# Side-chain swaps in a minibinder against a bacterial helix-turn-helix transcriptional regulator

The starting design is a 66-residue minibinder that lays two helices against a bacterial helix-turn-helix transcriptional regulator.

Starting design: NQEAEDFLEEIRIQFLYYQRRLRREFKRRNPGAGEEAYAALEAALARQYDEFNVWDAELERRLRAQ

Target: MTKKEKILHSYITNIIEDENPKNIFILSSQDISKLIKRIEKLSVNRLSIGPNIEKLSNENFDLFIILDDIHASESSIGTIKNLLSHKIAIFTNFEDDQETNKVMLKLGFQTELIDKNNKLKCFSYNLKTYNNKRTWNNPKGWANPENFDKFRW

Computed backbone of the complex, before any changes:
Amino acid sequence: MTKKEKILHSYITNIIEDENPKNIFILSSQDISKLIKRIEKLSVNRLSIGPNIEKLSNENFDLFIILDDIHASESSIGTIKNLLSHKIAIFTNFEDDQETNKVMLKLGFQTELIDKNNKLKCFSYNLKTYNNKRTWNNPKGWANPENFDKFRW
Amino acid sequence: NQEAEDFLEEIRIQFLYYQRRLRREFKRRNPGAGEEAYAALEAALARQYDEFNVWDAELERRLRAQ
């Protein structure tokens, strides 16, 4: 599993832990078996996965996740936002970002995450404001101090 | 070794979570902010990311030297 995939999976599980959704849809065409195993360890009632939204009718999801292998059209994102879920996380790659940034801003999405080293971006719609469980003090304390003591500097 | 790699990955993820928190706080405290304000925020976060990368590279060097 690549560094980018590890970070992506960690971010998805973090979002799930923060939002505590009961049912989730993941829009992707790639093999996400390892991600599924991580999500199964969380308290999620239903996890649905598919490469498109065409078969989704009369079903609302608590959280809708679009992975970076999907280049969703503005029309598709609008459909998800209006009909399928109020909470959306969209992962994209930098190389396609200009048009995606315009669509995200137009539809009211917020930049959630920019991982410059792995060229990964996340946009969100209607996710919770941050809670204090993950507060860091300042740049010199980037990591949790308890984690630093584990490896002895 | 594997524990050191897991630790480095956790630090990098926690930094990204920290920047996510800063974005959320900005939106909460500045509900009327326009595109120029968000552009300024992202520029500041990009500089902070560059500083983190310098710090992270030094941390990796120290862990590999053990």

All structures and outcomes here come from computation, not experiment.

Binder helix 1 supplies most of the interface. Its Leu16 rests on target Ile7, Leu113 and Asp115, while its Arg20 and Arg24 reach an acidic patch formed by target Asp18, Glu19 and Glu112. From helix 2, Tyr49 meets target residues 115 to 117. Each candidate is built on the reference, the best design so far, which is initially the starting design.

## I11V/Y49I

In mutant I11V/Y49I, predicted target binding is greatly diminished, and no reliable pose emerges. Binder Ile11 only grazes target Trp136, whereas Tyr49 hydrogen-bonds to target Asp115 and the Lys116 backbone. Isoleucine cannot make those bonds, a possible cause, though the swaps are not separated.

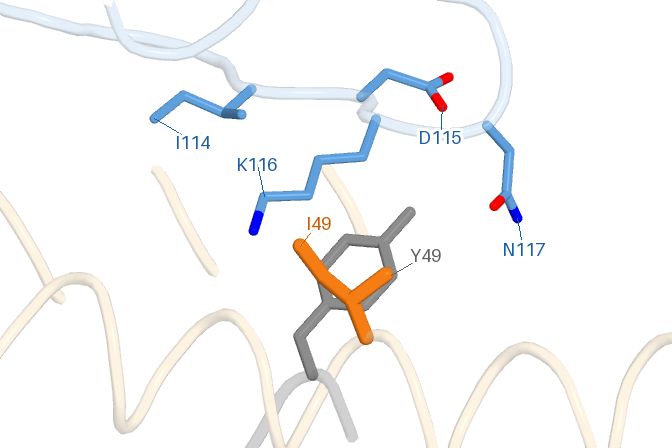
Y49I beside target Asp115, Lys116 and Asn117, with the old side chain gray, the new one orange and target residues blue. The close-ups each come from a single predicted structure, whose polar contacts are dashed; only those that persist from model to model count as bonds in the text.

## R21Y/R24W/Y49T

Compared with the reference, R21Y/R24W/Y49T produces looser predicted binding. The candidate cannot be placed with confidence. Aromatic rings replace binder Arg21, which lies on target Thr135, and Arg24, which pairs with target Glu19 and Glu112. The added bulk and the short reach of binder Thr49 could both contribute.

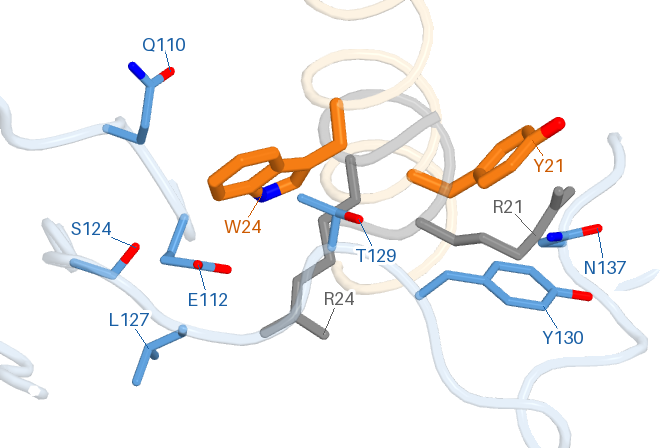
R24W and R21Y near target Glu112, Thr129 and Tyr130.

## Y17F

The modelled interface after Y17F is plausibly more stable, and this candidate becomes the reference. The binder's ring stays against target Tyr11 and Asn14 but gives up its hydrogen bonds to target Ser10. Those bonds may not repay the cost of stripping water from the hydroxyl. Binder Tyr49 also gains a bond to the target's Asn117 backbone.

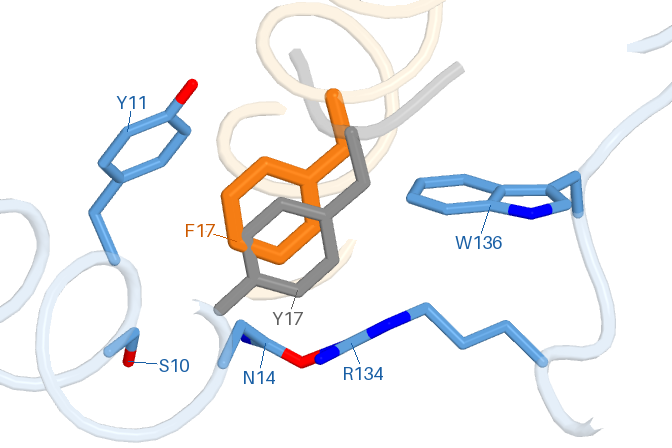
Y17F beside target Ser10, Tyr11 and Asn14.

## F7Y/R23Q/E35D

Versus the reference, F7Y/R23Q/E35D is predicted to be much the weaker binder, with no dependable pose. All three binder sites touch the target in the reference: Phe7 at target Phe148 and Phe151, Arg23 along the target strand from Gln110 to Glu112, and Glu35 at target Lys102 and Leu105. No single swap can be blamed.

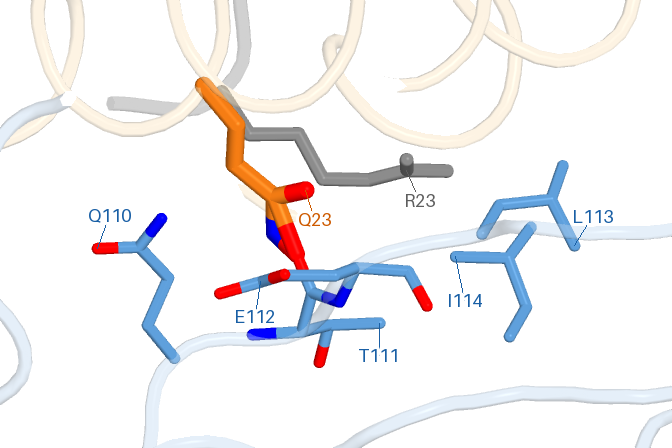
R23Q along target residues Gln110 to Ile114.

## F7M/I13M/F17L

If the binder takes on F7M/I13M/F17L, its engagement with the target is expected to be impaired. The pose shifts, but binder Met13 and Leu17 keep the old neighbours and add target Tyr11 and Trp136, respectively. Binder Met7 loses the aromatic packing against target Phe148 and Phe151. That loss may matter, although the three swaps cannot be disentangled.

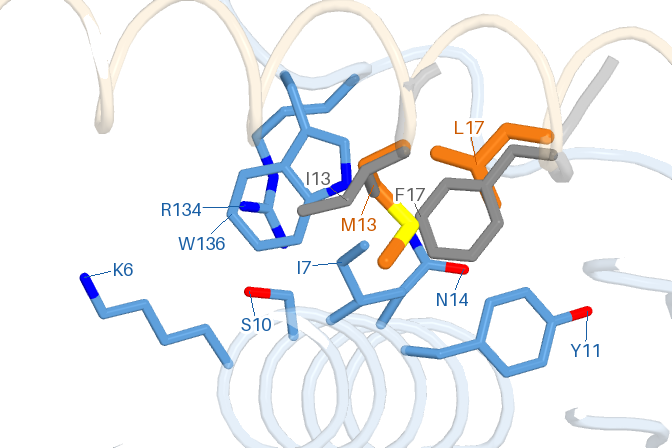
F17L and I13M near target Ile7, Ser10, Tyr11 and Asn14.

## L16V

L16V severely weakens predicted affinity for the target. Binder Leu16 reaches target Ile7, Leu113 and Asp115, but the valine variant finds no convincing pose. Valine is shorter and less suited to a helix, and it probably leaves this largely hydrophobic site underfilled.

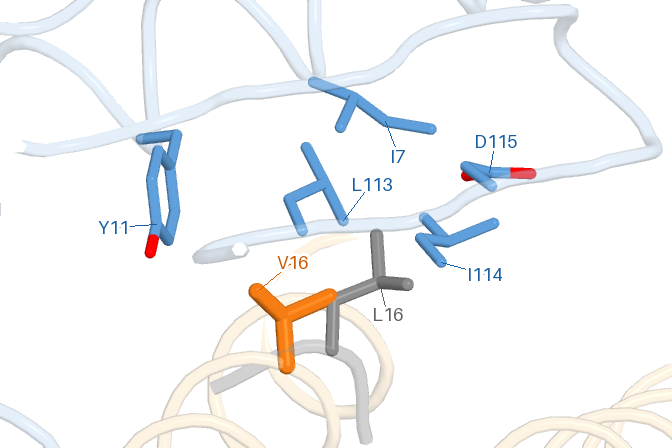
L16V among target Ile7, Leu113 and Asp115.

## R12E/R20Y

In mutant R12E/R20Y, computed target binding is diminished. Binder Glu12 turns a repulsion with target Lys3 into a salt bridge, yet sits near the like-charged target Asp115. Binder Tyr20 hydrogen-bonds to target Asp18 but forfeits arginine's salt bridges to Asp18 and Glu112, which may outweigh any gain.

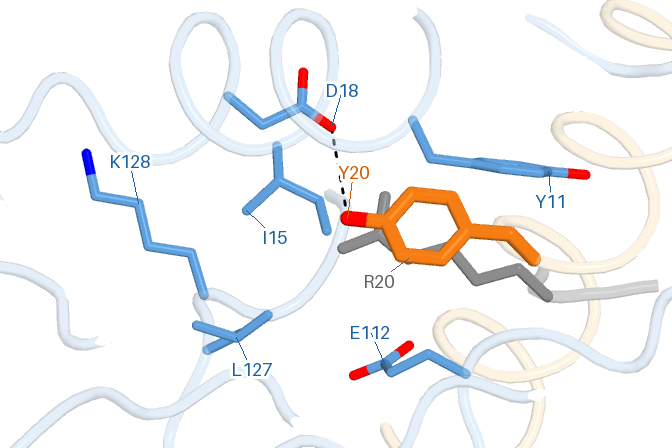
R20Y near target Tyr11, Asp18 and Glu112.

## R23I

Set against the reference, R23I produces far looser predicted binding and leaves the pose unresolved. Binder Arg23 lies over target Thr111 and hydrogen-bonds to the target's Glu112 backbone. Isoleucine offers neither the length nor the side-chain donor that this strand appears to need.

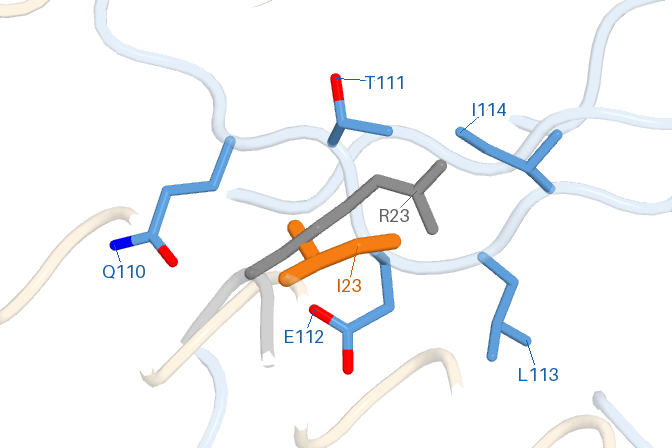
R23I beside target Gln110, Thr111 and Glu112.

## R23N/W55V

After R23N/W55V, the computed interface is plausibly far less stable, with no trustworthy pose. Asparagine is polar but perhaps too short to reach the target's Glu112 backbone. Valine also removes the broad ring that binder Trp55 lays on target Trp142, Ala143 and Phe148, so either swap could matter.

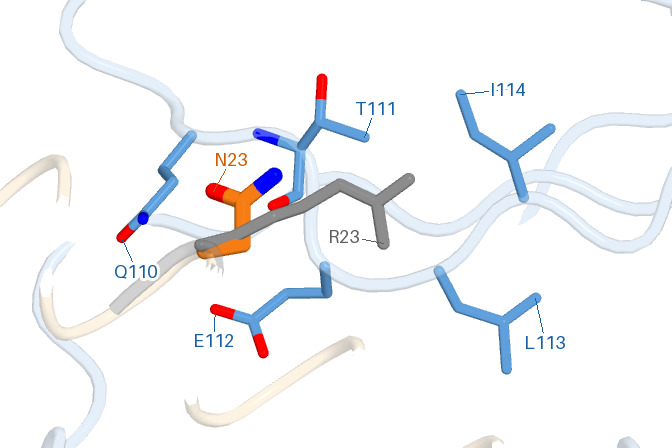
R23N, laid onto the reference pose, beside target Thr111 and Glu112.

## E9D

Versus the reference, the E9D variant is predicted to be the stronger binder, and the swap is carried forward. Binder Asp9 keeps the salt bridge to target Lys6 with a shorter side chain. The binder moves, and its Tyr49 gains a hydrogen bond to target Asn117 while some packing is lost elsewhere. The contacts do not clearly explain the gain.

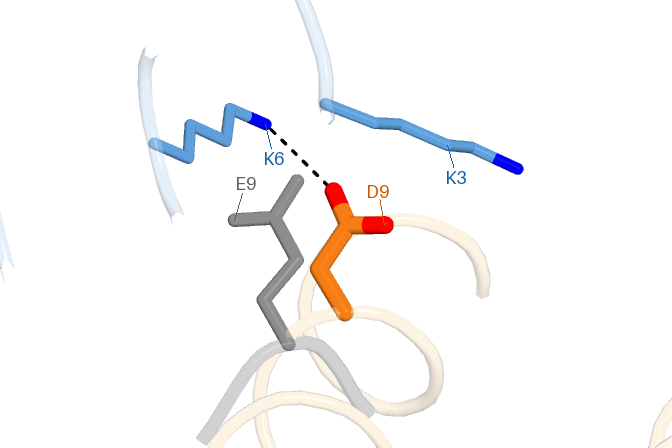
E9D beside target Lys3 and Lys6.

## R12T/F17L/R24K

If the binder takes on R12T/F17L/R24K, its engagement with the target is expected to be greatly enhanced, and all three swaps enter the reference. Binder Thr12 touches and hydrogen-bonds to target Lys3, where arginine brings two positive charges together. Binder Leu17 stays on target Tyr11 and Asn14, and Lys24 pairs with target Asp18 in place of Glu19 and Glu112. In the altered pose, binder Asp9 also lies against target Lys3 and Lys6. Relief of the repulsion may contribute, but the credit belongs to the set.

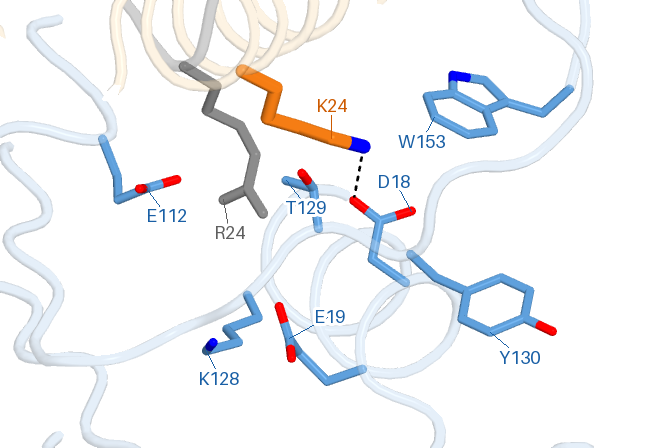
R24K near target Asp18, Glu19, Glu112 and Thr129.

## L16Y/E25D

L16Y/E25D sharply weakens predicted affinity for the target. Binder Tyr16 keeps leucine's neighbours and adds a hydrogen bond to target Asp115, while binder Asp25 merely brushes target Thr129. However, the pose changes and binder Tyr49 loses its packing against target Asp115 and Asn117. The larger ring may crowd the site and displace Tyr49, though it is not tested alone.

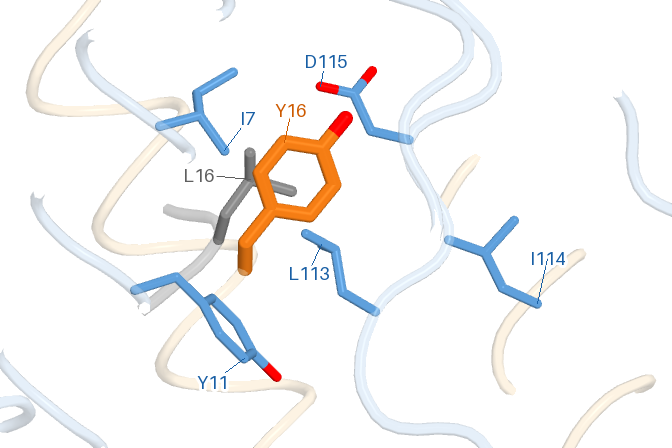
L16Y among target Ile7, Leu113 and Asp115.

## A4I/K27R

In mutant A4I/K27R, modelled target binding is enhanced, making this the new reference. Binder Arg27 keeps lysine's contacts with target Gln110, trades a backbone hydrogen bond at target Leu127 for one at Thr111, and adds a salt bridge to target Glu112. Arginine's broad charged tip can serve several partners at once, which may suit this strand. Binder position 4 has no lasting target contact before or after, but an indirect effect cannot be excluded.

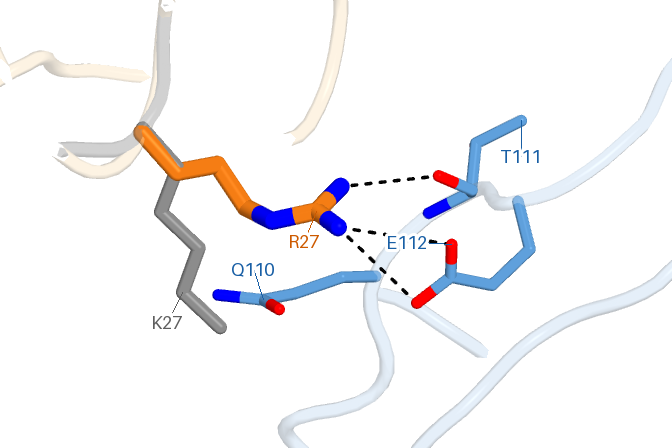
K27R beside target Gln110, Thr111 and Glu112, with the old binder laid onto the new pose.

## F26I/R29F

Compared with the reference, F26I/R29F produces looser predicted binding. Neither original side chain does much at the interface. Binder Ile26 picks up target Phe148, and Phe29 finds no stable partner. As the pose moves, binder Arg27 loses its hydrogen bond to target Gln110 and its salt bridge to Glu112, and binder Tyr49 loses its bond to the target's Lys116 backbone. The cost therefore seems indirect.

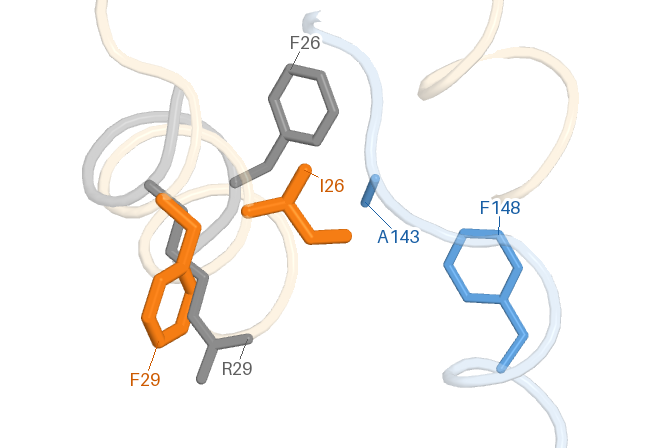
F26I and R29F with target Ala143 and Phe148, the old binder laid onto the new pose.

## K24R

The modelled interface after K24R is plausibly as stable as before, so the reference keeps lysine. Binder Arg24 retains the salt bridge to target Asp18 and adds hydrogen bonds to the backbone of target Lys128 and Tyr130. These bring no evident benefit, perhaps because they only replace bonds to water.

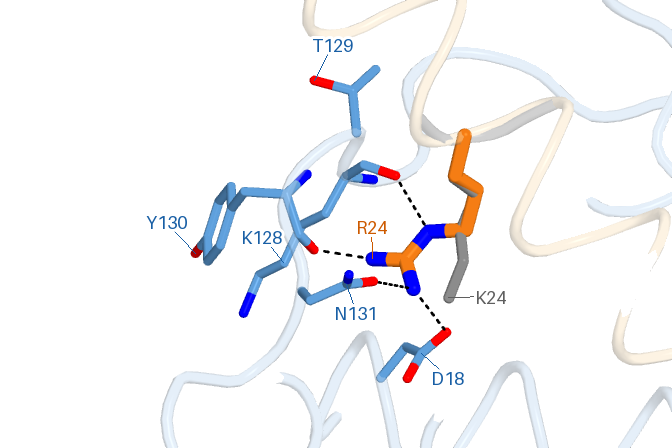
K24R near target Asp18, Lys128 and Tyr130, with the old binder laid onto the new pose.

## K24Y/R28W

Versus the reference, K24Y/R28W is predicted to be about an equally good binder, and it is not carried forward. Binder Tyr24 gives up the salt bridge to target Asp18 and instead rests on target Lys128, Thr129 and Tyr130. Binder Trp28 makes no consistent target contact. The new packing may offset the lost pairing, suggesting that position 24 need not be charged.

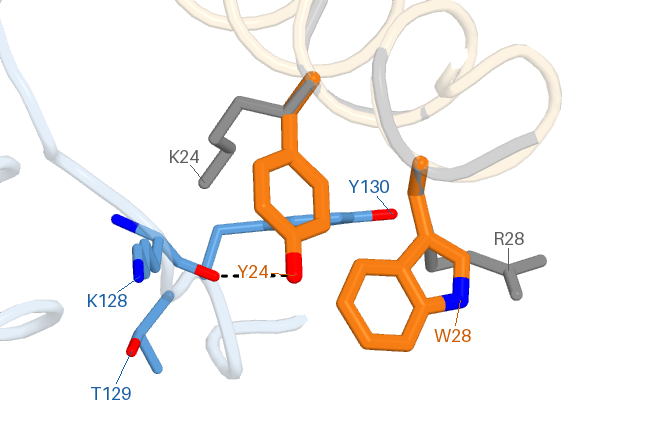
K24Y and R28W near target Lys128, Thr129 and Tyr130, with the old binder laid onto the new pose.

## E25D

If the binder takes on E25D, its engagement with the target is expected to be preserved, and the reference stands. Neither acid at this helix 1 position holds a contact with the target. The neutral result points to Tyr16 as the likely source of the loss in L16Y/E25D.

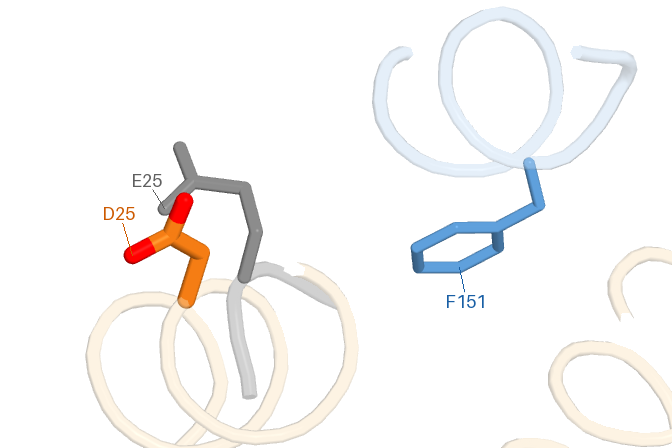
E25D shown with target Phe151.

## Y49R

Y49R leaves predicted affinity about as it is, and tyrosine stays in the reference. Binder Arg49 replaces the hydrogen bonds to target residues 115 to 117 with a salt bridge to Asp115, and it still lies against Asn117. A long side chain with a polar tip seems able to serve this site in either way.

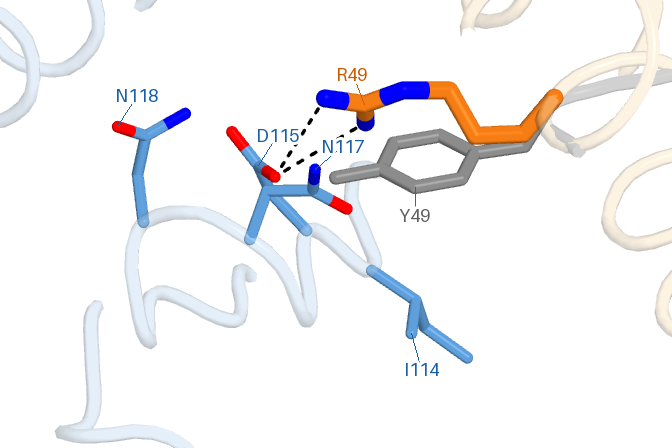
Y49R beside target Asp115 and Asn117, with the old binder laid onto the new pose.

## D9E/Y49L

In mutant D9E/Y49L, computed target binding is greatly diminished. Binder Glu9 still pairs with target Lys6, but Leu49 loses all of tyrosine's hydrogen bonds and only skims target Ile114. In the shifted pose, binder Thr12 loses its bond to target Lys3 and binder Leu16 leaves target Ile7. The result fits the earlier candidates with isoleucine or threonine at position 49, although undoing the favorable E9D swap may also contribute.

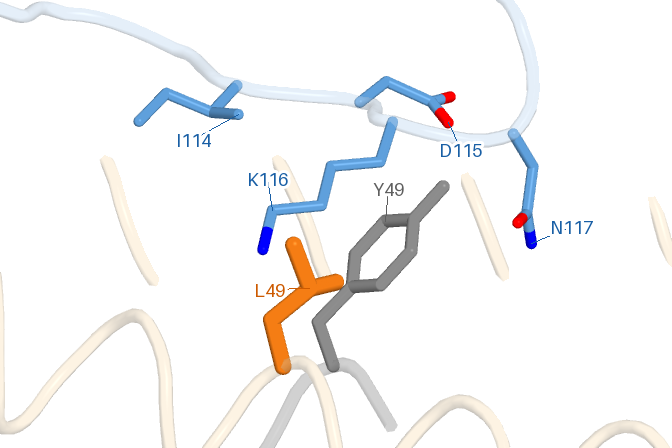
Y49L beside target Ile114, Asp115, Lys116 and Asn117.

## A4I/E9D/R12T/Y17L/R24K/K27R

The best design overall is the reference reached with A4I/K27R, which carries these six swaps relative to the start. It is predicted to bind far better than the starting design, and its interface is modelled with confidence.

Final design: NQEIEDFLDEITIQFLLYQRRLRKEFRRRNPGAGEEAYAALEAALARQYDEFNVWDAELERRLRAQ

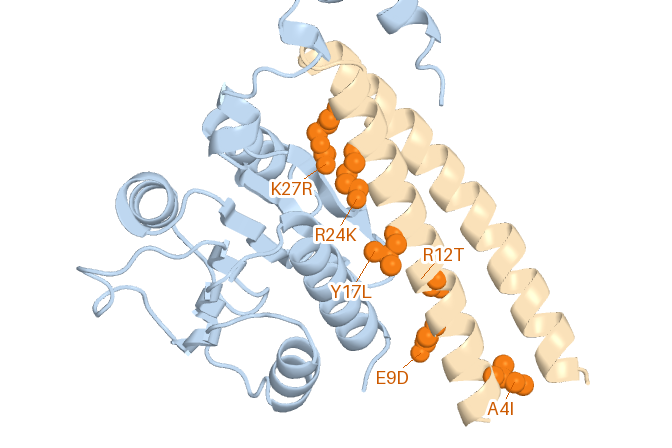
The whole final complex, with the target pale blue, the binder pale orange and the side chains that differ from the start as orange spheres.

## What the target wants from a binder

The predictions favor a helix 1 that matches the target's charges along its length. Near target Lys3 and Lys6, they prefer a short acid at binder position 9, and the best design has a small, neutral, polar threonine at 12. Toward target Asp18 and the strand from Gln110 to Glu112, they favor arginine at binder positions 20, 23 and 27. The evidence is firmest at 23, since the other two are changed only in combination. Binder position 24 is more forgiving, accepting lysine, arginine or, alongside Trp28, tyrosine.

Between these charged regions, the predictions favor leucine at binder position 16, against target Ile7 and Leu113, and a nonpolar side chain at 17, against target Tyr11. On helix 2, position 49 does best with tyrosine or arginine, both able to bond to target Asp115.

The models argue against a smaller or bulkier residue at binder position 16, a shorter one at 23, and a short or purely aliphatic one at 49. They also counsel caution with swaps at the edge of the interface that shift the pose and disturb the bonds made by binder Arg27 and Tyr49.